Engineer: The target is a DUF6318 domain-containing protein from Cellulomonas carbonis: MVVLAGVATACSAQEAEPAPTPTPPLEEVTHSPEPSPEPTPAPSPPQPTAAMQIADPAGAEAAAAYFIELFLYTMESGDTGPWDRASDPACDFCRASSEEATSIRTSDQRYVDLGLTVTDVGLIRFEDAVGTFLVEVAYDSRGVEIRSEQGEVVDTRAEGSAFLALEIGYLPGDGWHLVGAQRLSESVR

The starting binder is this nanobody, with residues numbered sequentially along each chain: EVQLVESGGGLVQAGGSLRLSCAASGSISRILEMRWYRQAPGKQRELVASITSGGSTNYVDSVKGRFTISRDNAENTLYLQMNSLKPEDTAVYYCWDIRFFPFPDDYWGQGTQVTVSS

Here is the predicted structure of the unmutated complex.
């Protein structure tokens, strides 16, 4: 019976196949005329912006936003190369991020709906003794799933808002690099 | 789903010791940072100690030299060894973790009471 075959509740069992109008000669469309999968361009790492070319407060703020985009690229793609090259060896957050991306990739898992939207960026201070900028980033995070190769949800991350303090430095010839990060319980600016 | 369950609290004389435990569901080796917080009556919750996945630790000044945070990834457990306890250490102690810094998720245990009598 339809009720039995339709796990879908009667919604519309009224007219399941409306063929309203004529369409057809199309063509059939014959088969997808285009190779259905045009190759989706492989994601590529974000590129530094023009503001980042100057080692000043505005450049540091632009670099902080850039590091958030690079983080998203790293988690989604599993390509830790650009991240590791932009990371200071003493940065625990940098290492943990690289390890997480590697773990997801080697377990054949993937993030679904990963997104961090920067809502504010501002310098906290410049540390003259070590030559680094401390920058606060405020952001919104989407609810995120981590799925196995078979599509099963194996973990989730909640949506919400948060703050990070990023410590970033500039090395002539090499550019900006991430020295450390710390999650903040509230804005410090 | 993460669950954190504290134990090991109780009543102890000043100068004594307690060892708090926090059992975490799932493997804590993927947890970026775990912390102990405490909240005394009428006060805001404050950080006591933290430990990262790489083993780096940090302590609030009032407990340095007296408290030791550690983690045992094989037993999925966070510890706080508390020595030389003072009445000022009286509080509910909470276990906390964050799995990955950029996400806002954090998880709290229910707390365990520590009472230090003078």
């Amino acid at each position: 019976m339809v009720v039995l075959a339709g796990v879908a509740t009667a919604c519309s069992a009224q007219e399941a196949e409306p063929a309203p109008t004529p369409t057809p000669p199309l063509e059939e469309v014959t088969h997808s005329p285009e190779p259905s999968p045009e190759p989706t361009p492989a994601p590529s790492p974000p590129q530094p912006t023009a503001a980042m070319q100057i080692a000043d407060p505005a450049g540091a703020e632009a670099a902080a936003a850039y590091f958030i985009e690079l983080f998203l690229y790293t988690m989604e793609s599993g390509d830790t190369g650009p991240w590791d090259r932009a990371s200071d060896p003493a940065c625990d957050f940098c290492r943990a991020s690289s390890e997480e991306a590697t773990s997801i990739r080697t377990s054949d898992q993937r993030y679904v709906d990963l997104g961090l939207t920067v809502t504010d960026v501002g310098l906290i201070r410049f540390e003259d003794a070590v030559g680094t900028f401390l920058v606060e980033v405020a952001y919104d995070s989407r609810g995120v799933e981590i799925r196995s190769e078979q599509g099963e949800v194996v973990d989730t991350r909640a949506e919400g808002s948060a703050f990070l303090a990023l410590e970033i430095g500039y090395l002539p010839g090499d550019g900006w690099h991430l020295v450390g990060a710390q999650r903040l319980s509230e804005s410090v600016r | 789903e993460v669950q954190l369950v504290e134990s090991g609290g109780g009543l102890v004389q000043a100068g004594g010791s307690l060892r708090l435990s926090c059992a975490a569901s799932g493997s804590i080796s993927r947890i970026l940072e775990m912390r102990w917080y405490r909240q005394a009556p009428g006060k805001q919750r404050e950080l006591v100690a933290s430990i990262t996945s790489g083993g780096s630790t940090n302590y609030v000044d009032s407990v340095k030299g007296r408290f030791t945070i550690s983690r045992d990834n094989a037993e999925n457990t966070l510890y706080l060894q508390m020595n030389s306890l003072k009445p000022e250490d009286t509080a509910v102690y909470y276990c906390w973790d964050i799995r990955f810094f950029p996400f806002p998720d954090d998880y709290w245990g229910q707390g365990t009471q520590v009472t230090v009598s003078s």

Analyst: All the structures and effects here are computed predictions, untested by experiment.

Engineer: What happens with F100W, F101T and F103Y in the binder's CDR3 loop?

Analyst: The starting binder has no reliable placement on the target, so these phenylalanines have no known partners. The mutant ranks worse. Its placement is also uncertain, leaving no contacts to explain why.

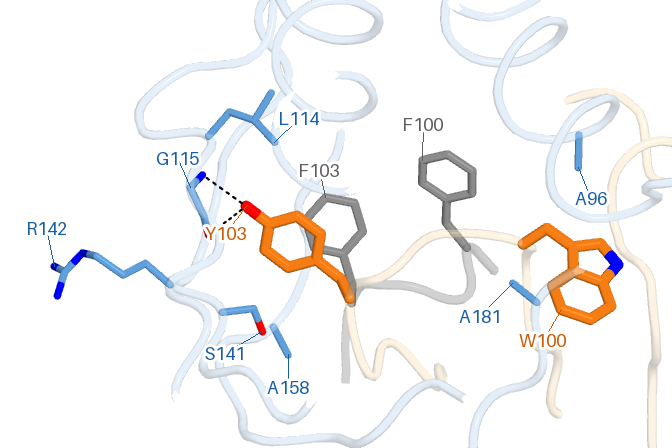
F103Y and F100W are shown with target Ala96, Leu114 and Ala158, with old side chains gray, new ones orange and target residues blue. Each close-up shows one of several predicted models, with close polar atoms joined by dashes; some don't hold up in repeat predictions, and the text doesn't count them.

Engineer: What about P102Y and D105H in the same loop?

Analyst: Neither Pro102 nor Asp105 has dependable contacts. Trading a rigid proline and an acid for aromatic rings comes out behind in the prediction, with the pose still unsettled.

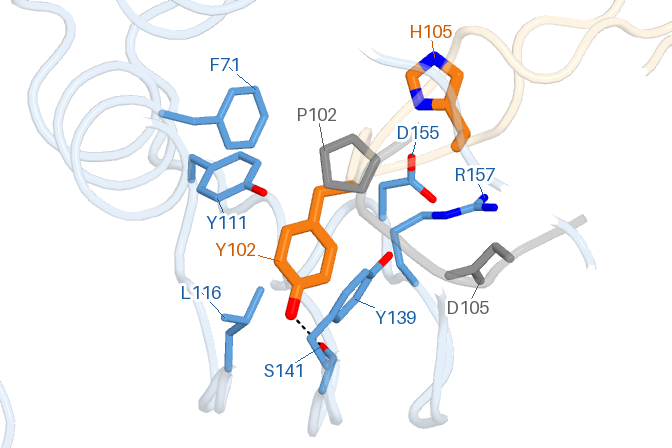
P102Y and D105H are shown with target Phe71, Tyr139 and Arg157.

Engineer: And F100Y with F103G?

Analyst: One phenylalanine gains a hydroxyl and the other loses its side chain, both with unknown partners. The pair is predicted to be harmful, and no clear interface emerges.

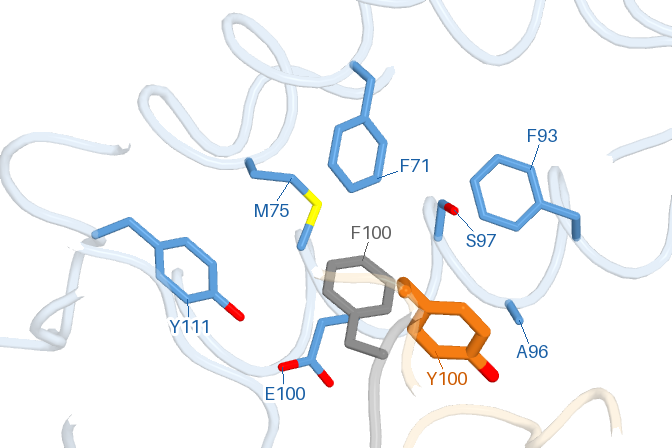
F100Y appears with target Phe71, Phe93 and Glu100.

Engineer: Suppose R30H in CDR1 accompanies D105R.

Analyst: That removes one positive charge and reverses a negative one, at positions with no established contacts. It ranks worse, and without a trustworthy pose I cannot blame either charge.

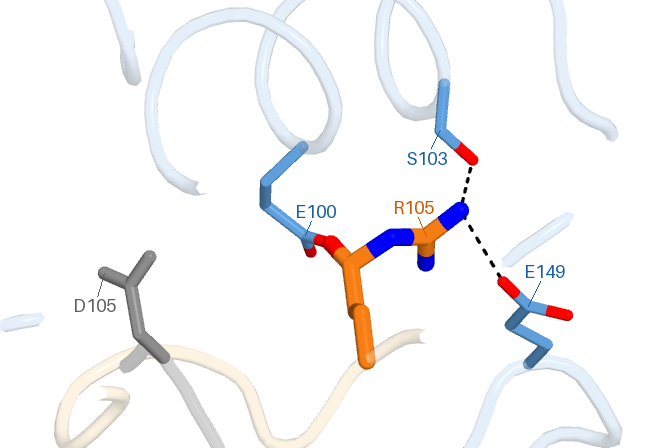
D105R is shown with target Glu100, Ser103 and Glu149, the old binder overlaid on the new pose.

Engineer: How do F101L and P104I fare?

Analyst: Both put branched hydrophobic side chains into CDR3, replacing residues I cannot locate on the target. The mutant comes out behind in the prediction and remains unplaced.

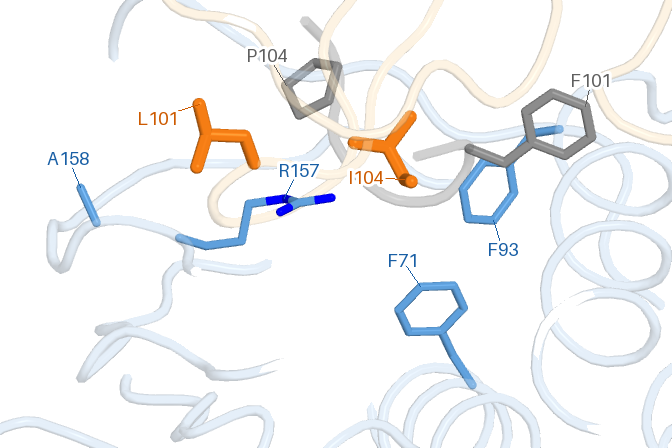
P104I and F101L appear with target Phe71, Phe93 and Arg157, the old binder overlaid on the new pose.

Engineer: What about F101Y, P102R and F103Y?

Analyst: These make a hydrophobic stretch with undetermined contacts more polar. They are predicted to be harmful, with no credible pose to suggest a cause.

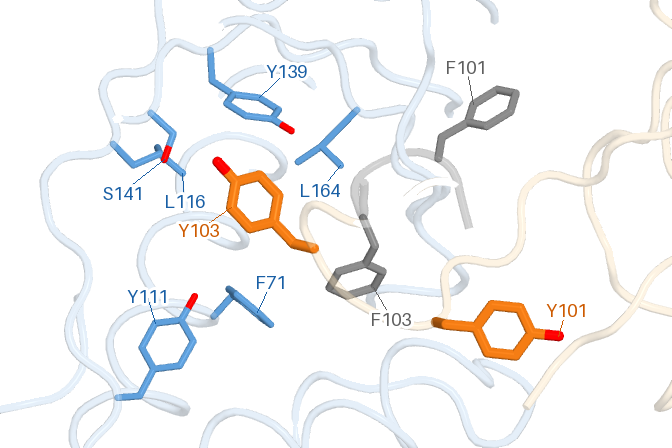
F101Y and F103Y appear with target Phe71, Tyr139 and Leu164, the old binder overlaid on the new pose.

Engineer: And I98V with F100W?

Analyst: In CDR3, Ile98 shrinks and Phe100 grows, neither having a known partner. This ranks worse, and where it sits is unclear.

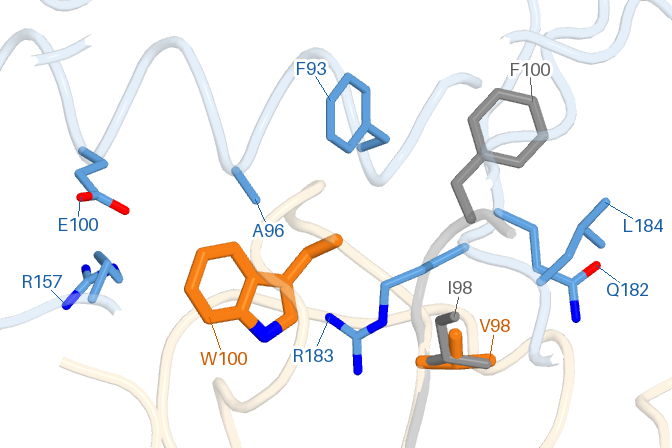
F100W and I98V appear with target Phe93, Ala96 and Arg157, the old binder overlaid on the new pose.

Engineer: What do F103S and D105Q do?

Analyst: They replace a ring and an acid, both without assignable contacts, with neutral polar groups. The prediction puts the mutant behind, again without a settled pose.

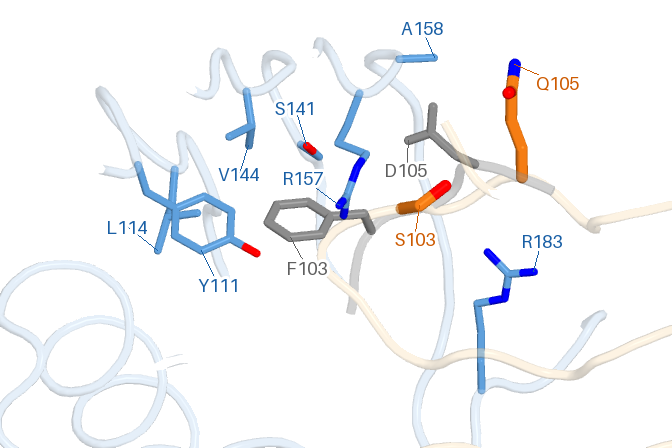
F103S and D105Q are shown with target Leu114, Arg157 and Arg183.

Engineer: How about F103D with P104E?

Analyst: Two nonpolar residues with unknown partners become acids. The mutant ranks worse, its geometry too uncertain to say why. The starting binder is still the parent sequence.

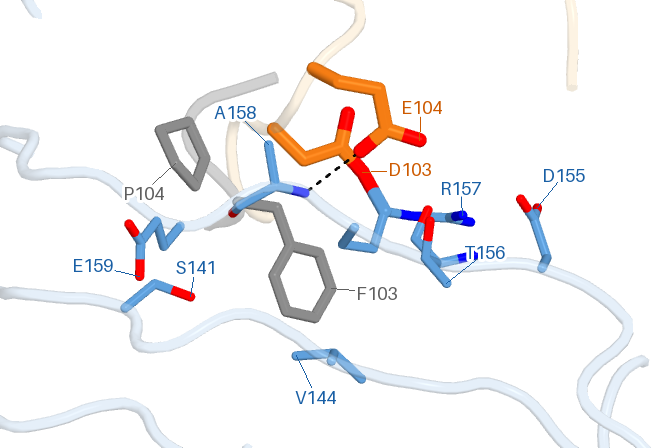
F103D and P104E are shown with target Asp155, Arg157 and Glu159.

Engineer: And F101L with D105N?

Analyst: Phe101 and Asp105 have no dependable contacts in the parent sequence. This mutant ranks better and takes its place. A defined pose now appears: binder Leu101 rests against target Phe93, Leu164, Ala181 and Arg183. Binder Asn105 lies along target Arg157 and Ala158, hydrogen bonding to the latter's backbone.

Leucine plausibly fits that largely nonpolar patch, and asparagine can donate a hydrogen bond where aspartate cannot. Neither earns sole credit, and F101L also appeared in a losing pair.

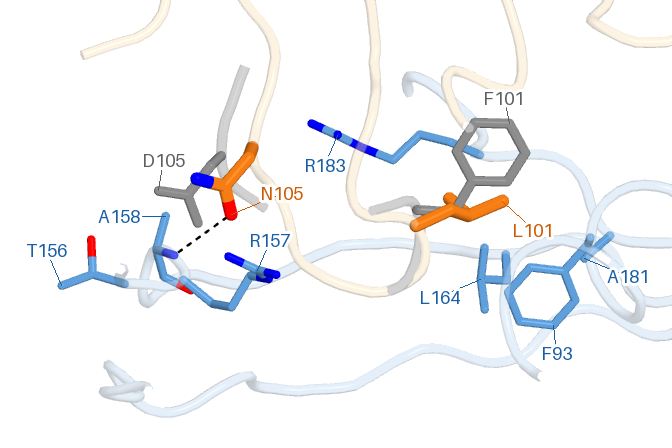
F101L and D105N are shown with target Phe93, Arg157, Ala158 and Leu164.

Engineer: What follows from P102M and N105K?

Analyst: Binder Pro102 touches target Phe71, Phe93, Leu116, Tyr139 and Leu164, and its backbone hydrogen bonds to Tyr139. Asn105 has the contacts just described. The mutant comes out ahead in the prediction and becomes the parent sequence.

Met102 keeps proline's contacts except Leu116, while Lys105 only grazes its neighbours and loses the hydrogen bond. The binder shifts, gaining a salt bridge from its Arg30 to target Glu99 but losing some CDR3 packing. Flexible methionine may suit the hydrophobic cluster, though the paired mutation and the movement obscure the cause.

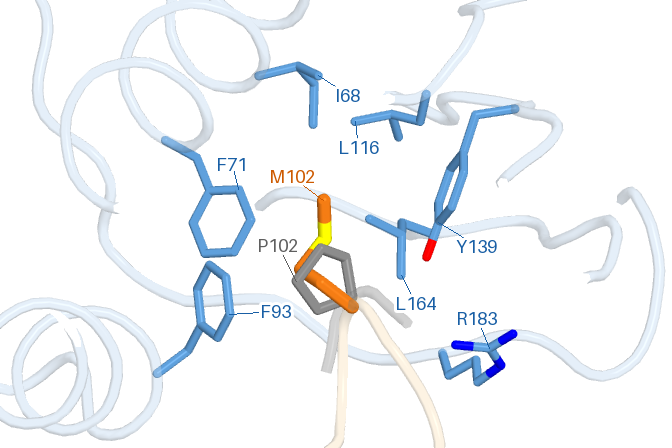
P102M is shown with target Phe71, Phe93, Tyr139 and Leu164.

Engineer: What about E33S in CDR1, together with M102P?

Analyst: Binder Glu33 touches target Asp92 and bonds to it through its own backbone, putting two negative charges close together. Met102 sits in the hydrophobic cluster. The pair is predicted to be harmful, so the parent sequence stays.

Ser33 meets target Ala96 and hydrogen bonds to Glu99. Pro102 keeps the backbone bond, but its packing narrows to target Phe71 and Phe93. As the pose moves, binder Arg35 gains a salt bridge to target Asp92 and binder Arg30 loses its own. Reduced hydrophobic contact may outweigh the relief of repulsion.

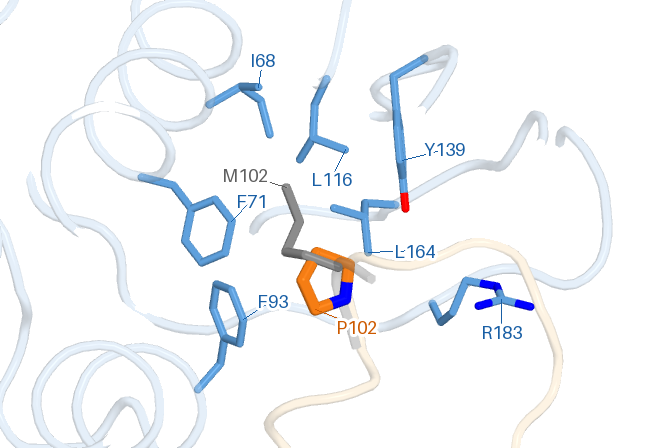
M102P is shown with target Phe71, Phe93, Tyr139 and Leu164.

Engineer: And E33S with F100Y and K105N?

Analyst: Binder Glu33 sits beside target Asp92, Phe100 leans on target Arg157, and Lys105 skims target Arg157 and Ala158. This mutant ranks far better and becomes the parent sequence.

Ser33 only brushes target Ala96 and Glu99. Tyr100 retains the Arg157 contact and adds a hydrogen bond to target Asp155. Asn105 recovers its packing and its bond to the Ala158 backbone, while its own backbone bonds to target Arg183. The binder repositions, giving up the Arg30 salt bridge, and its Arg35 and Ser50 engage target Asp92.

Removing the acid may let Asp92 find better partners while CDR3 gains hydrogen bonds. The contributions are not separated, however, and E33S did not bring a gain alongside M102P.

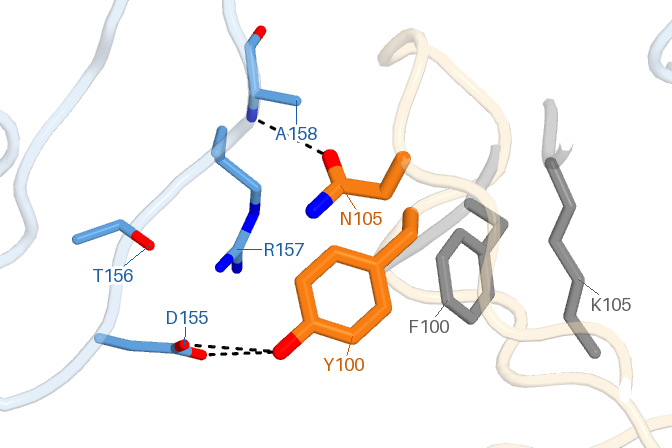
K105N and F100Y appear with target Asp155, Arg157 and Ala158, the old binder overlaid on the new pose.

Engineer: How do S33V, S56R and N105H fare?

Analyst: Binder Ser33 lightly touches target Ala96 and Glu99. Ser56, in CDR2, contacts and hydrogen bonds to target Arg95, and Asn105 bonds to target Ala158 and Arg183. The mutant comes out far behind in the prediction and is dropped.

Val33 rests on Ala96, Arg56 brings its positive charge close to Arg95, and His105 touches Ala158 without either hydrogen bond. Repulsion and lost bonds are likely causes, though their shares are unknown.

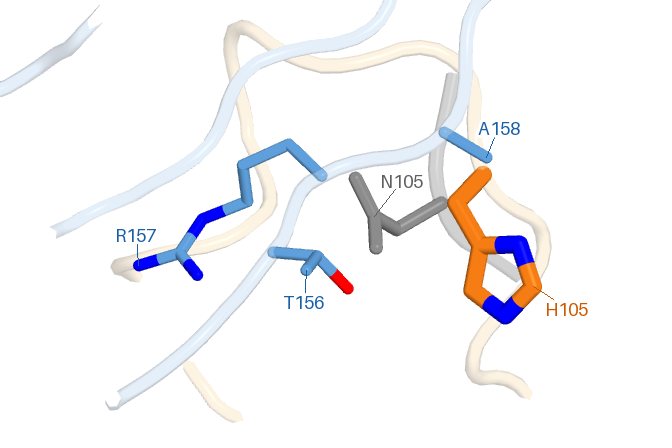
N105H is shown with target Thr156, Arg157 and Ala158.

Engineer: What about R35K with S50A?

Analyst: Binder Arg35, in CDR1, forms a salt bridge with target Asp92 and hydrogen bonds to the backbone of target Ala181. Ser50, in CDR2, also bonds to Asp92. The mutant ranks far worse, so the parent sequence stands.

Neither Lys35 nor Ala50 keeps a stable contact. The pose shifts, and binder Thr52 loses target Arg95, Ala96 and Glu99. Lysine preserves the charge, so the site probably depends on arginine's forked hydrogen-bonding group, serine's hydroxyl, or both.

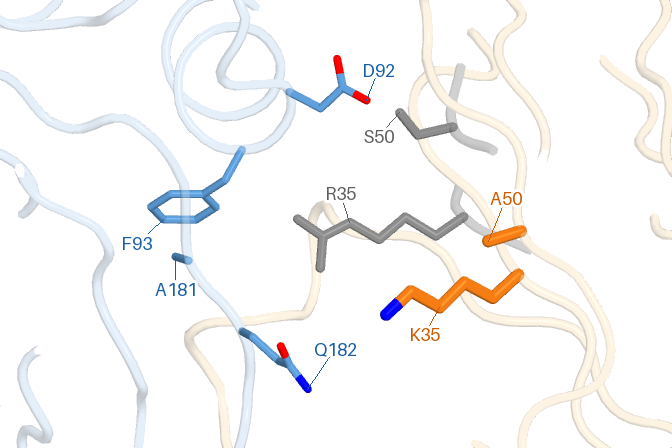
R35K and S50A are shown with target Asp92, Phe93, Ala181 and Gln182.

Engineer: Which design is best overall?

Analyst: The one carrying E33S, F100Y, F101L, P102M and D105N, which ranks far better than the start and has a confidently predicted interface: EVQLVESGGGLVQAGGSLRLSCAASGSISRILSMRWYRQAPGKQRELVASITSGGSTNYVDSVKGRFTISRDNAENTLYLQMNSLKPEDTAVYYCWDIRYLMFPNDYWGQGTQVTVSS

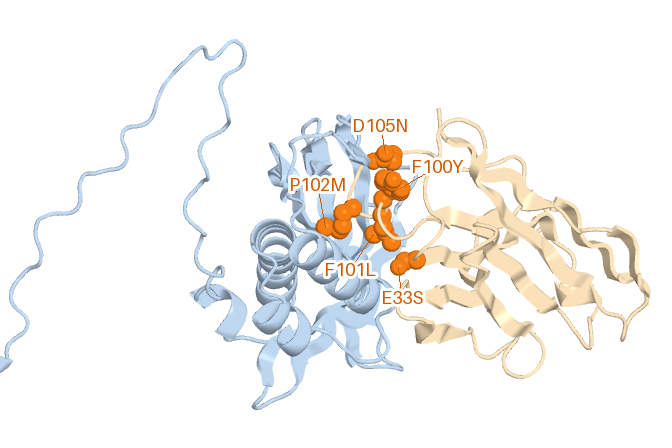
The whole complex shows the target in pale blue and the binder in pale orange, with side chains changed from the start as orange spheres.

Engineer: What does this target want from a binder?

Analyst: The predictions favor a hydrophobic CDR3 centre, with binder Ile98, Leu101, Met102 and Phe103 covering target Phe71, Phe93, Leu114, Leu116 and Leu164. Around it they favor polar partners: binder Arg99 and Tyr100 for target Asp155, and a neutral amide at binder position 105 for the backbone of target Ala158.

Along the target's helix, they favor binder Arg35 and Ser50 facing Asp92, and small polar CDR2 residues, Thr52, Ser53 and Ser56, facing Arg95 and Glu99. A small uncharged residue appears to suit binder position 33.

The mutations came in groups, so the cautions are inferences. Avoid an acid beside target Asp92 or a positive charge beside target Arg95, and avoid thinning the hydrophobic contact or stripping the hydrogen bonds around it.